# Side-chain swaps in a nanobody against a bacterial mannose-6-phosphate isomerase

Target, a cupin-superfamily mannose-6-phosphate isomerase: MSEAVVSPVQRVRTVPKPWGHEEIFALVEGRFCGKTLHVKAGHSLSLQYHEVKEEVIAVQSGNALVEVGPDATALTELRLGPGDSLHLPPGMVHRVTAIDDLVLLEASTTELDDVVRLEDRYGREGTSAP

Starting nanobody: QVQLQESGGGLEQPGGSLRLSCATSGVNVTINRVGWYRQAPGKQRELVATFFRLGRTNYADFVEGRFTISRDNAKNTVYLQMNGLRPEDTAVYYCHAIAKYPGSEYYNEYWGQGTQVTVSS

Backbone model:
């Protein structure tokens, strides 16, 4: 029989973003994904929800303003600091804003392309665009 | 353009039934969800039920199994079957959709005009 093979050690990949960067430290397709997000103070992630992807976010350091709700007109503001965790089930609209330099942990299912981005109300005057 | 046309509201007695309809028309769009919200006088608008693109449904706790949301793809229409009506269900019911035009990067929210449901006390 073949001997057991130890998986090779991998370096965590860093992905640059306009708001900072992310590190995908875990991806086992069809099972789980883990990321660390480094968000510069005052920056926001997109207003979005997921059809299937389920995630939990947690603050490792810094402070986040999280807008969360069933739709963009009914968002509740939550302030998350180190040690706080928030479950974001499928269909829940959310946006994360870094109050100060933020390190956010994310654990999720692996549907990485499952993003429904909503148009920002400031730049679109509430209209849809082709 | 995405347009939502509600119908089926009206006056009913406690314990009665109504079926609300929301027809989506006008454009070749990707609809991610269609749902119903309601707003009673002096209260905030609240979610009643949602029908997601892949068939999953969600209901507010106050529905207590009395309402059923369904979709007829042939008519591009989502229904809210309302049974066991109570005076507390009196509100304007709004259809809500999240949809995207072909080629757009973003989804947008669309609301109907609302249809009045009145349950006598």
């Amino acid at each position: 029989m073949s001997e057991a093979v130890v998986s090779p050690v991998q370096r965590v990949r860093t992905v640059p973003k306009p708001w900072g960067h992310e590190e995908i430290f875990a991806l086992v397709e069809g099972r789980f994904c883990g990321k660390t997000l480094h968000v510069k103070a005052g920056h926001s992630l997109s207003l979005q929800y997921h059809e299937v992807k389920e995630e939990v976010i947690a603050v490792q350091s810094g402070n986040a303003l999280v807008e969360v709700g069933p739709d963009a007109t009914a968002l509740t503001e939550l302030r998350l600091g180190p040690g706080d965790s928030l479950h974001l089930p499928p269909g829940m609209v959310h946006r994360v804003t870094a109050i100060d330099d933020l390190v956010l942990l994310e654990a999720s299912t692996t549907e990485l392309d499952d993003v429904v981005r909503l148009e920002d109300r400031y730049g679109r005057e509430g209209t849809s665009a082709p | 353009q995405v347009q939502l046309q509600e119908s089926g509201g009206g006056l009913e007695q406690p314990g009665g039934s109504l079926r609300l309809s929301c027809a989506t028309s006008g454009v070749n769009v990707t609809i991610n969800r269609v749902g119903w919200y309601r707003q009673a006088p002096g209260k905030q608008r609240e979610l009643v039920a949602t029908f997601f693109r892949l068939g999953r449904t969600n209901y507010a706790d106050f529905v207590e199994g009395r309402f059923t949301i369904s979709r007829d793809n042939a008519k591009n229409t989502v229904y809210l079957q309302m049974n066991g009506l109570r005076p507390e269900d009196t509100a304007v019911y709004y259809c809500h959709a999240i949809a995207k035009y072909p080629g757009s990067e973003y989804y947008n929210e669309y609301w109907g005009q609302g249809t009045q449901v009145t349950v006598s006390s």

The site lay mostly on target loops: Tyr49 to Val52, Pro70 to Thr73, Pro90 and Gly91, and Val116 to Arg121. Residues were numbered sequentially along each chain, without an antibody numbering scheme. Nothing was tested at the bench, so all structures and binding effects were model predictions. Each design was built on and compared with the best so far, the incumbent.

## Tyrosine 101 to proline and asparagine 108 to alanine

In the binder's CDR3, Tyr101 had no steady target contact, while Asn108 hydrogen-bonded to target Glu119. The design ranked lower and could not be docked with confidence. Either the missing amide or proline's constraint on the loop could have been responsible.

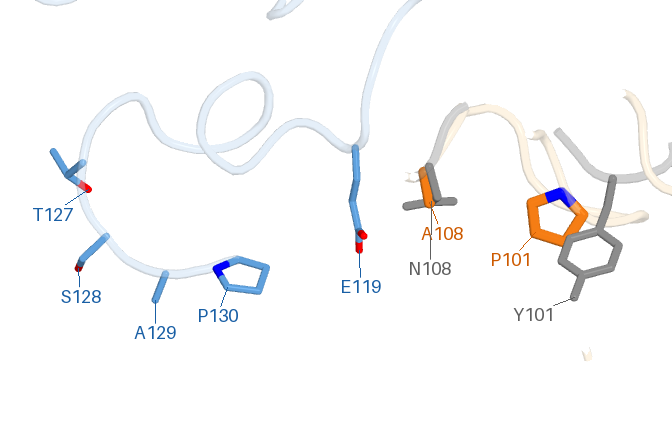
Binder swaps Tyr101 to proline and Asn108 to alanine, with old side chains gray, new ones orange, and target Glu119 and Thr127 to Pro130 blue. These views use one predicted model apiece and draw its polar contacts as dashes; the description keeps to bonds found in a majority of the models.

## Arginine 53 to tyrosine

Arg53 in CDR2 formed a salt bridge with target Glu51. Computed binding fell sharply, and no reliable pose emerged. A neutral ring could not replace the charge pairing, a likely reason for the loss.

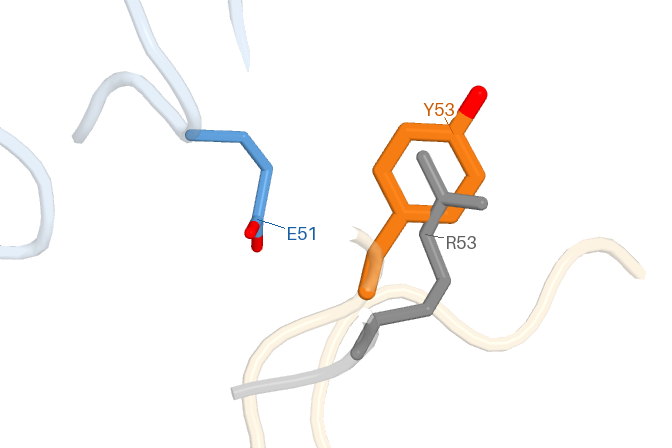
Binder Arg53 to tyrosine, with target Glu51.

## Arginine 33 to methionine and asparagine 108 to threonine

Arg33 in CDR1 rested on target Tyr49 and hydrogen-bonded to the target backbone at Pro70 and Gly91; binder Asn108 bonded to target Glu119. This pair ranked far lower, with an uncertain pose. Methionine lacked arginine's hydrogen-bond donors, although the two swaps could not be separated.

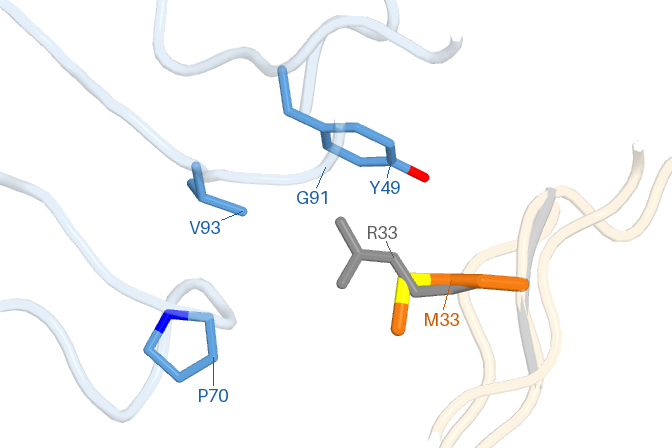
Binder Arg33 to methionine, overlaid on the incumbent's pose, with target Tyr49, Pro70, Gly91 and Val93.

## Asparagine 108 to serine

Here the binder's hydrogen-bond partner for target Glu119 was changed alone. Computed binding held about level. Serine only grazed Glu119, suggesting that the bond was dispensable.

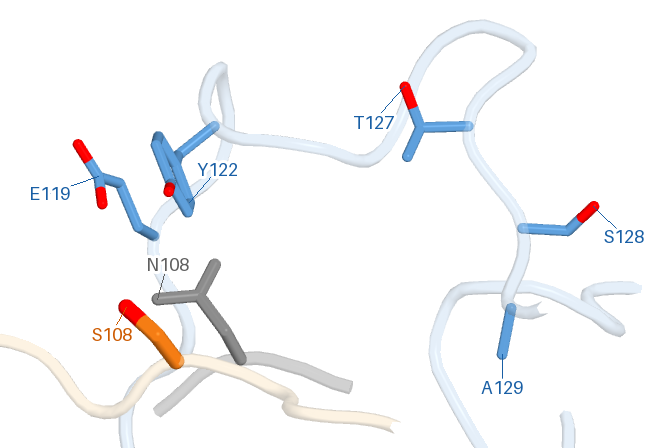
Binder Asn108 to serine, with target Glu119, Tyr122 and Thr127 to Ala129.

## Serine 104 to arginine

Ser104 in CDR3 made no lasting contact with the target. The design ranked about the same and was not kept. Arg104 formed a salt bridge with target Glu125, and binder Glu105 gained one with target Arg117. These pairs may have barely repaid the cost of shedding water.

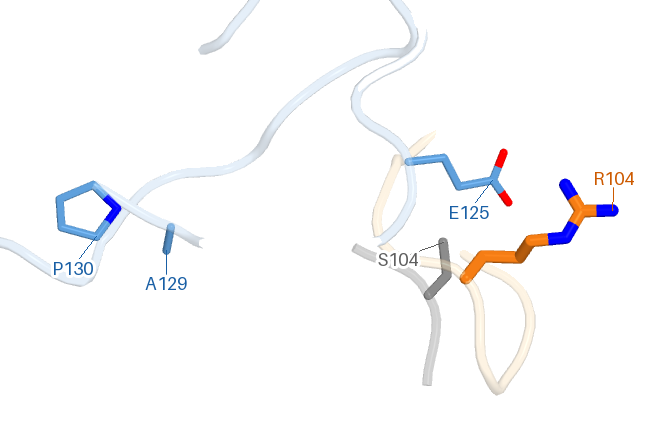
Binder Ser104 to arginine, with target Glu125, Ala129 and Pro130.

## Phenylalanine 52 to tyrosine

Phe52 in CDR2 lay against target Gly91. Computed binding went up, and this design became the incumbent. Tyr52 kept that contact and also reached target Tyr49 and Glu51. The added hydroxyl probably extended the ring's reach while suiting these polar neighbors.

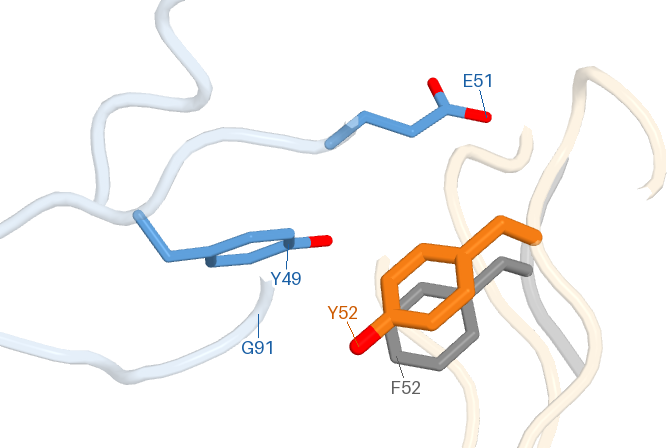
Binder Phe52 to tyrosine, with target Tyr49, Glu51 and Gly91.

## Glutamate 105 to methionine

Glu105 in CDR3 only brushed target Arg117. The swap lowered computed binding. Met105 touched Arg117 just as lightly, so the contacts did not explain the drop; losing a negative charge near that arginine may have contributed.

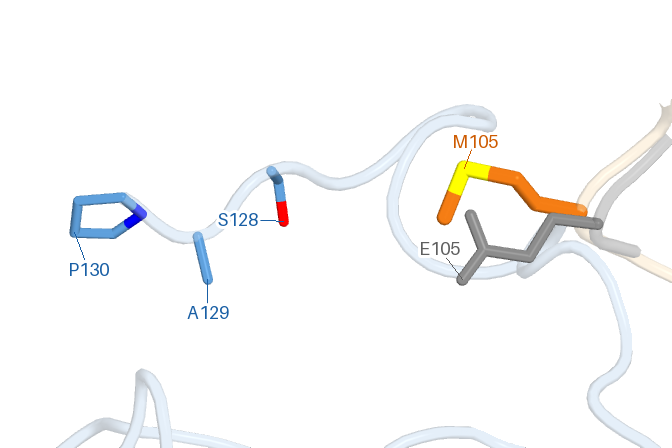
Binder Glu105 to methionine, with target Ser128, Ala129 and Pro130.

## Arginine 33 to phenylalanine

Binder Arg33 donated hydrogen bonds to the target backbone at Pro70 and Gly91. With phenylalanine, the design ranked far lower and had no dependable pose. This single swap suggested that the position needed a long donor able to reach backbone carbonyls.

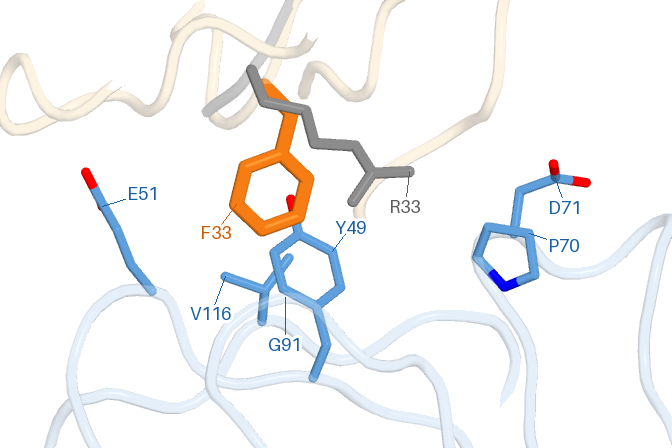
Binder Arg33 to phenylalanine, overlaid on the incumbent's pose, with target residues including Tyr49, Pro70 and Gly91.

## Arginine 56 to asparagine

Arg56 in CDR2 hydrogen-bonded to the backbone of target Glu51. Computed binding dropped steeply. Asn56 made no steady contact, and although binder Asn32 gained packing against Glu51, binder Tyr52 lost it and the backbones of binder Arg53 and Leu54 lost their bonds to Glu51. The long arginine apparently helped hold CDR2 in place.

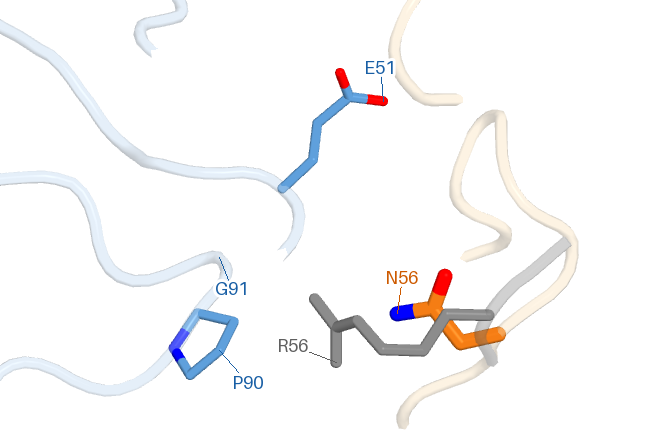
Binder Arg56 to asparagine, with target Glu51, Pro90 and Gly91.

## Leucine 54 to valine

Leu54 in CDR2 leaned on target Glu51 and bonded to it through the binder backbone. The design ranked higher and replaced the incumbent. Val54 retained both interactions, and binder Asn32 now packed against Glu51 too. The shorter, branched side chain may have let the loops settle more closely.

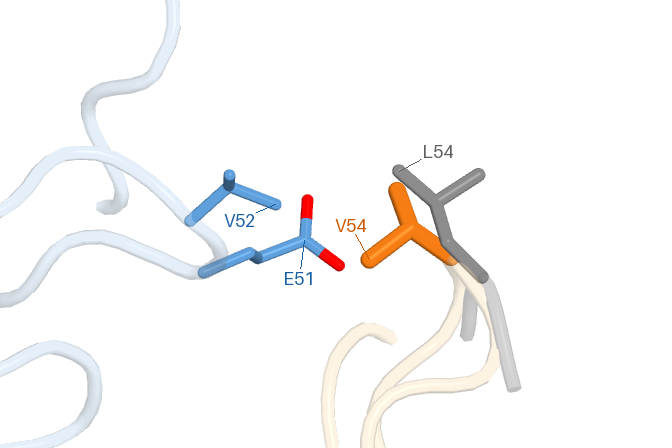
Binder Leu54 to valine, with target Glu51 and Val52.

## Arginine 33 to glutamate and glutamate 105 to aspartate

Binder Arg33 bonded to the backbone of target Pro70, and binder Glu105 lightly touched target Pro130. Computed binding went far down, leaving the pose unresolved. Glutamate could not donate to a carbonyl and brought negative charge near target Asp71, a plausible cause, though Asp105 may have contributed.

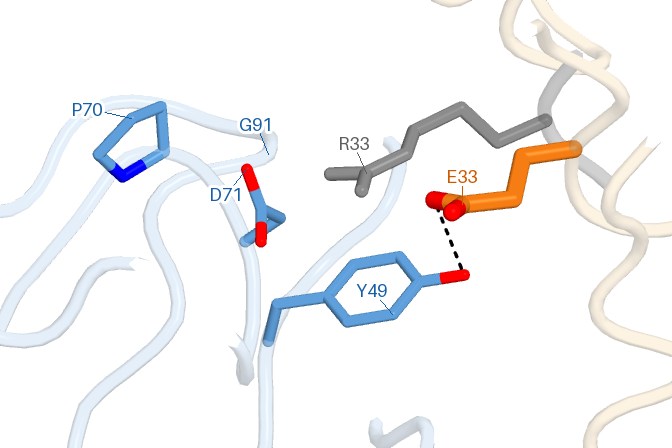
Binder Arg33 to glutamate, with target Tyr49, Pro70, Asp71 and Gly91.

## Arginine 56 to methionine and tyrosine 106 to valine

Binder Arg56 bonded to the backbone of target Glu51 and lay against target Pro90, while Tyr106 in CDR3 covered target Arg117, Leu118 and Glu119. The design ranked far lower, without a trustworthy pose. It had given up both a donor and a broad ring, and either loss could have mattered.

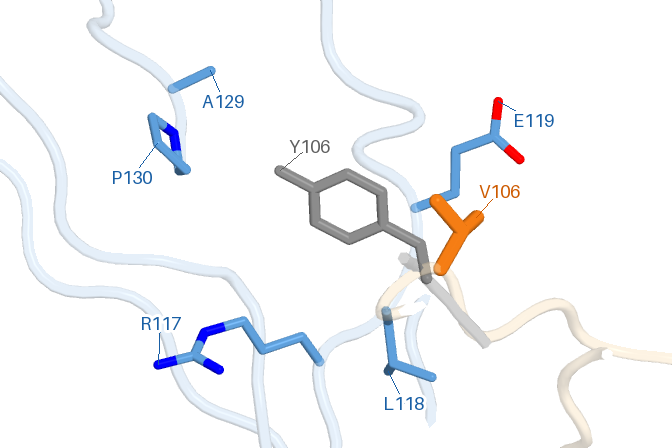
Binder Tyr106 to valine, overlaid on the incumbent's pose, with target Arg117 to Glu119, Ala129 and Pro130.

## Asparagine 28 to glycine and isoleucine 98 to valine

Asn28 in CDR1 had no persistent target contact; Ile98 in CDR3 packed against target Tyr49 and Leu118. Computed binding rose, and both swaps were carried forward. Gly28 stayed off the target, and Val98 kept only the Tyr49 contact. The contacts did not account for the gain, and neither swap could be credited alone.

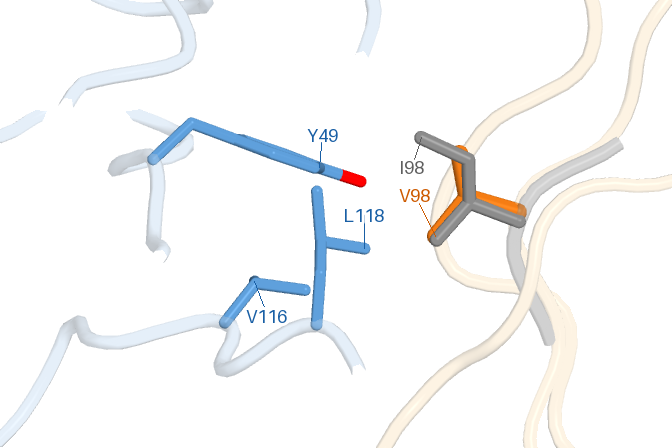
Binder Ile98 to valine, with target Tyr49, Val116 and Leu118.

## Proline 102 to arginine and asparagine 108 to serine

In CDR3, Pro102 did not engage the target, whereas Asn108 bonded to and lay against target Glu119. The rank was essentially unchanged, so the incumbent stayed. Arg102 found no steady partner and Ser108 scarcely met Glu119, again suggesting that the amide was optional.

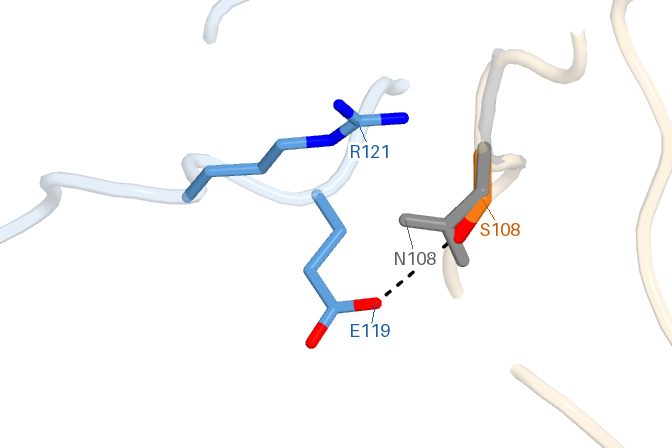
Binder Asn108 to serine, with target Glu119 and Arg121.

## Glutamate 109 to glycine

Glu109 in CDR3 packed against target Asp71 and Ala72 and hydrogen-bonded to the Ala72 backbone, despite sharing Asp71's charge. Computed binding fell a long way, and the pose became uncertain. The bond and packing probably outweighed any repulsion, and glycine may also have loosened the loop.

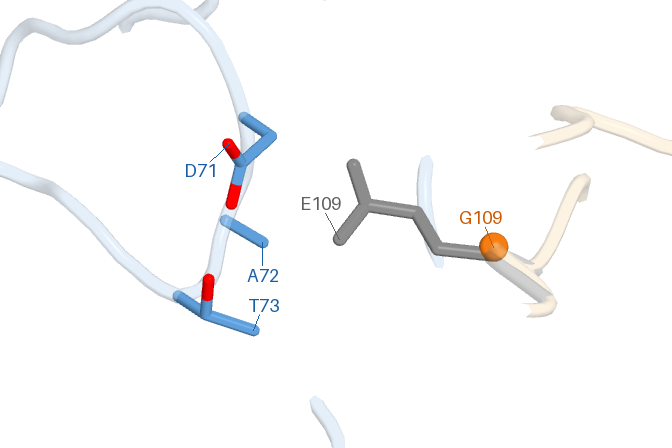
Binder Glu109 to glycine, overlaid on the incumbent's pose, with target Asp71, Ala72 and Thr73.

## Tyrosine 107 to histidine

Tyr107 in CDR3 sat against target Val116 and formed backbone-to-backbone hydrogen bonds with target Arg117 and Glu119. The histidine design ranked far lower and lacked a credible pose. Histidine could in principle make the same backbone bonds, so the larger, less polar ring probably helped position them.

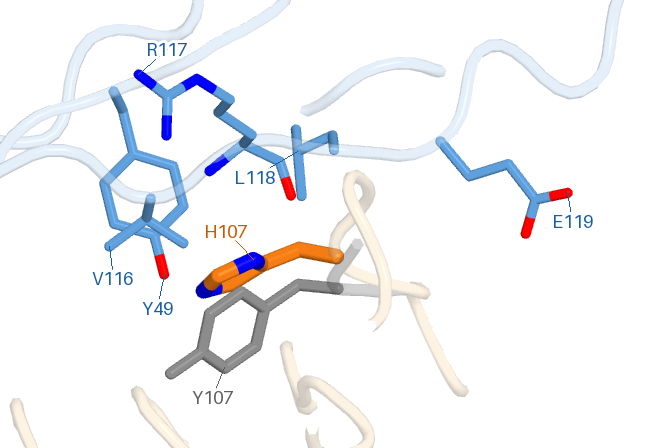
Binder Tyr107 to histidine, overlaid on the incumbent's pose, with target Tyr49 and Val116 to Glu119.

## Glutamate 109 to proline

This swap again removed the binder side chain that met target Asp71 and bonded to the backbone of target Ala72. A large fall in computed binding followed, with no reliable placement. Since flexible glycine and rigid proline fared alike, the missing glutamate contacts were the simplest explanation.

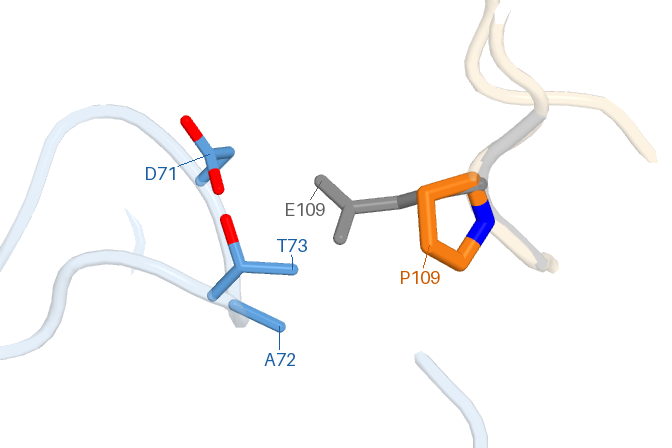
Binder Glu109 to proline, overlaid on the incumbent's pose, with target Asp71, Ala72 and Thr73.

## Arginine 56 to serine

Binder Arg56 spanned target Pro90 and the backbone of target Glu51. With serine, the design ranked lower. Ser56 made only glancing contact with Glu51 and, like asparagine, was probably too short to replace arginine.

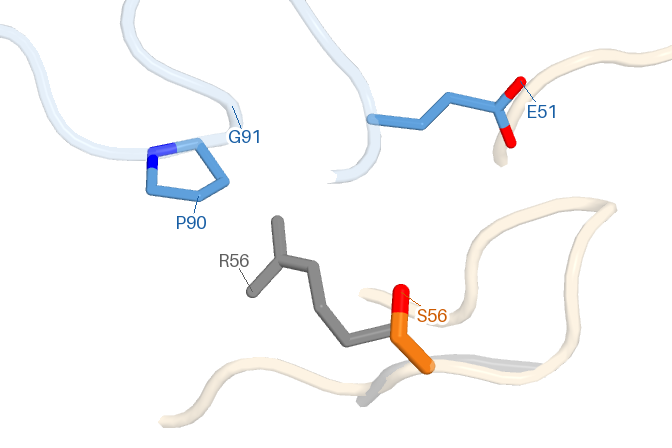
Binder Arg56 to serine, with target Glu51, Pro90 and Gly91.

## The best design

The best design combined asparagine 28 to glycine, phenylalanine 52 to tyrosine, leucine 54 to valine and isoleucine 98 to valine. It ranked far higher than the start, with a confidently predicted interface.

Its sequence: QVQLQESGGGLEQPGGSLRLSCATSGVGVTINRVGWYRQAPGKQRELVATFYRVGRTNYADFVEGRFTISRDNAKNTVYLQMNGLRPEDTAVYYCHAVAKYPGSEYYNEYWGQGTQVTVSS

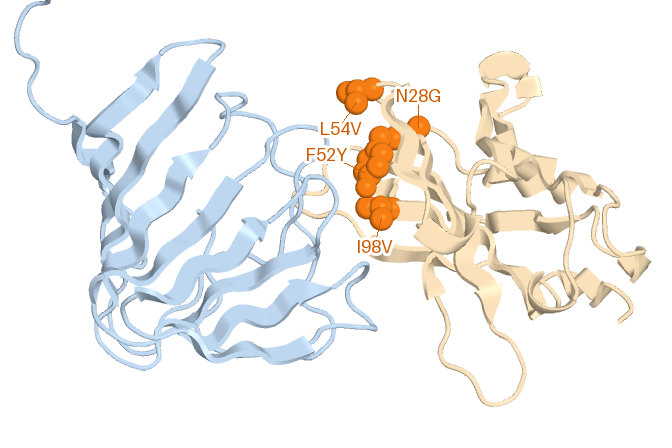
The final complex, with the target pale blue, the binder pale orange and side chains differing from the start as orange spheres.

## What the predictions favored

Around target Tyr49 and Glu51, the predictions favored tyrosine at binder position 52 and compact valine at 54, alongside the hydrogen-bonding Asn32. Valine also fitted at 98, though it was never tried alone. Long donors at binder Arg33 and Arg56 suited the target backbone at Pro70, Gly91 and Glu51. Binder Arg53 was also worth keeping, although its salt bridge was not among the final contacts.

Along target Val116 to Glu119, the predictions favored a large ring at binder Tyr107 and, less certainly, Tyr106. Near target Asp71 and Ala72 they favored binder Glu109 despite the like charge, with framework Tyr37 also bonding to Asp71.

Binder position 108 tolerated serine, and arginines introduced at 102 or 104 brought no evident gain. The swaps to avoid were those that replaced the anchoring arginines, shrank Tyr107, removed Glu109 or put methionine at 105.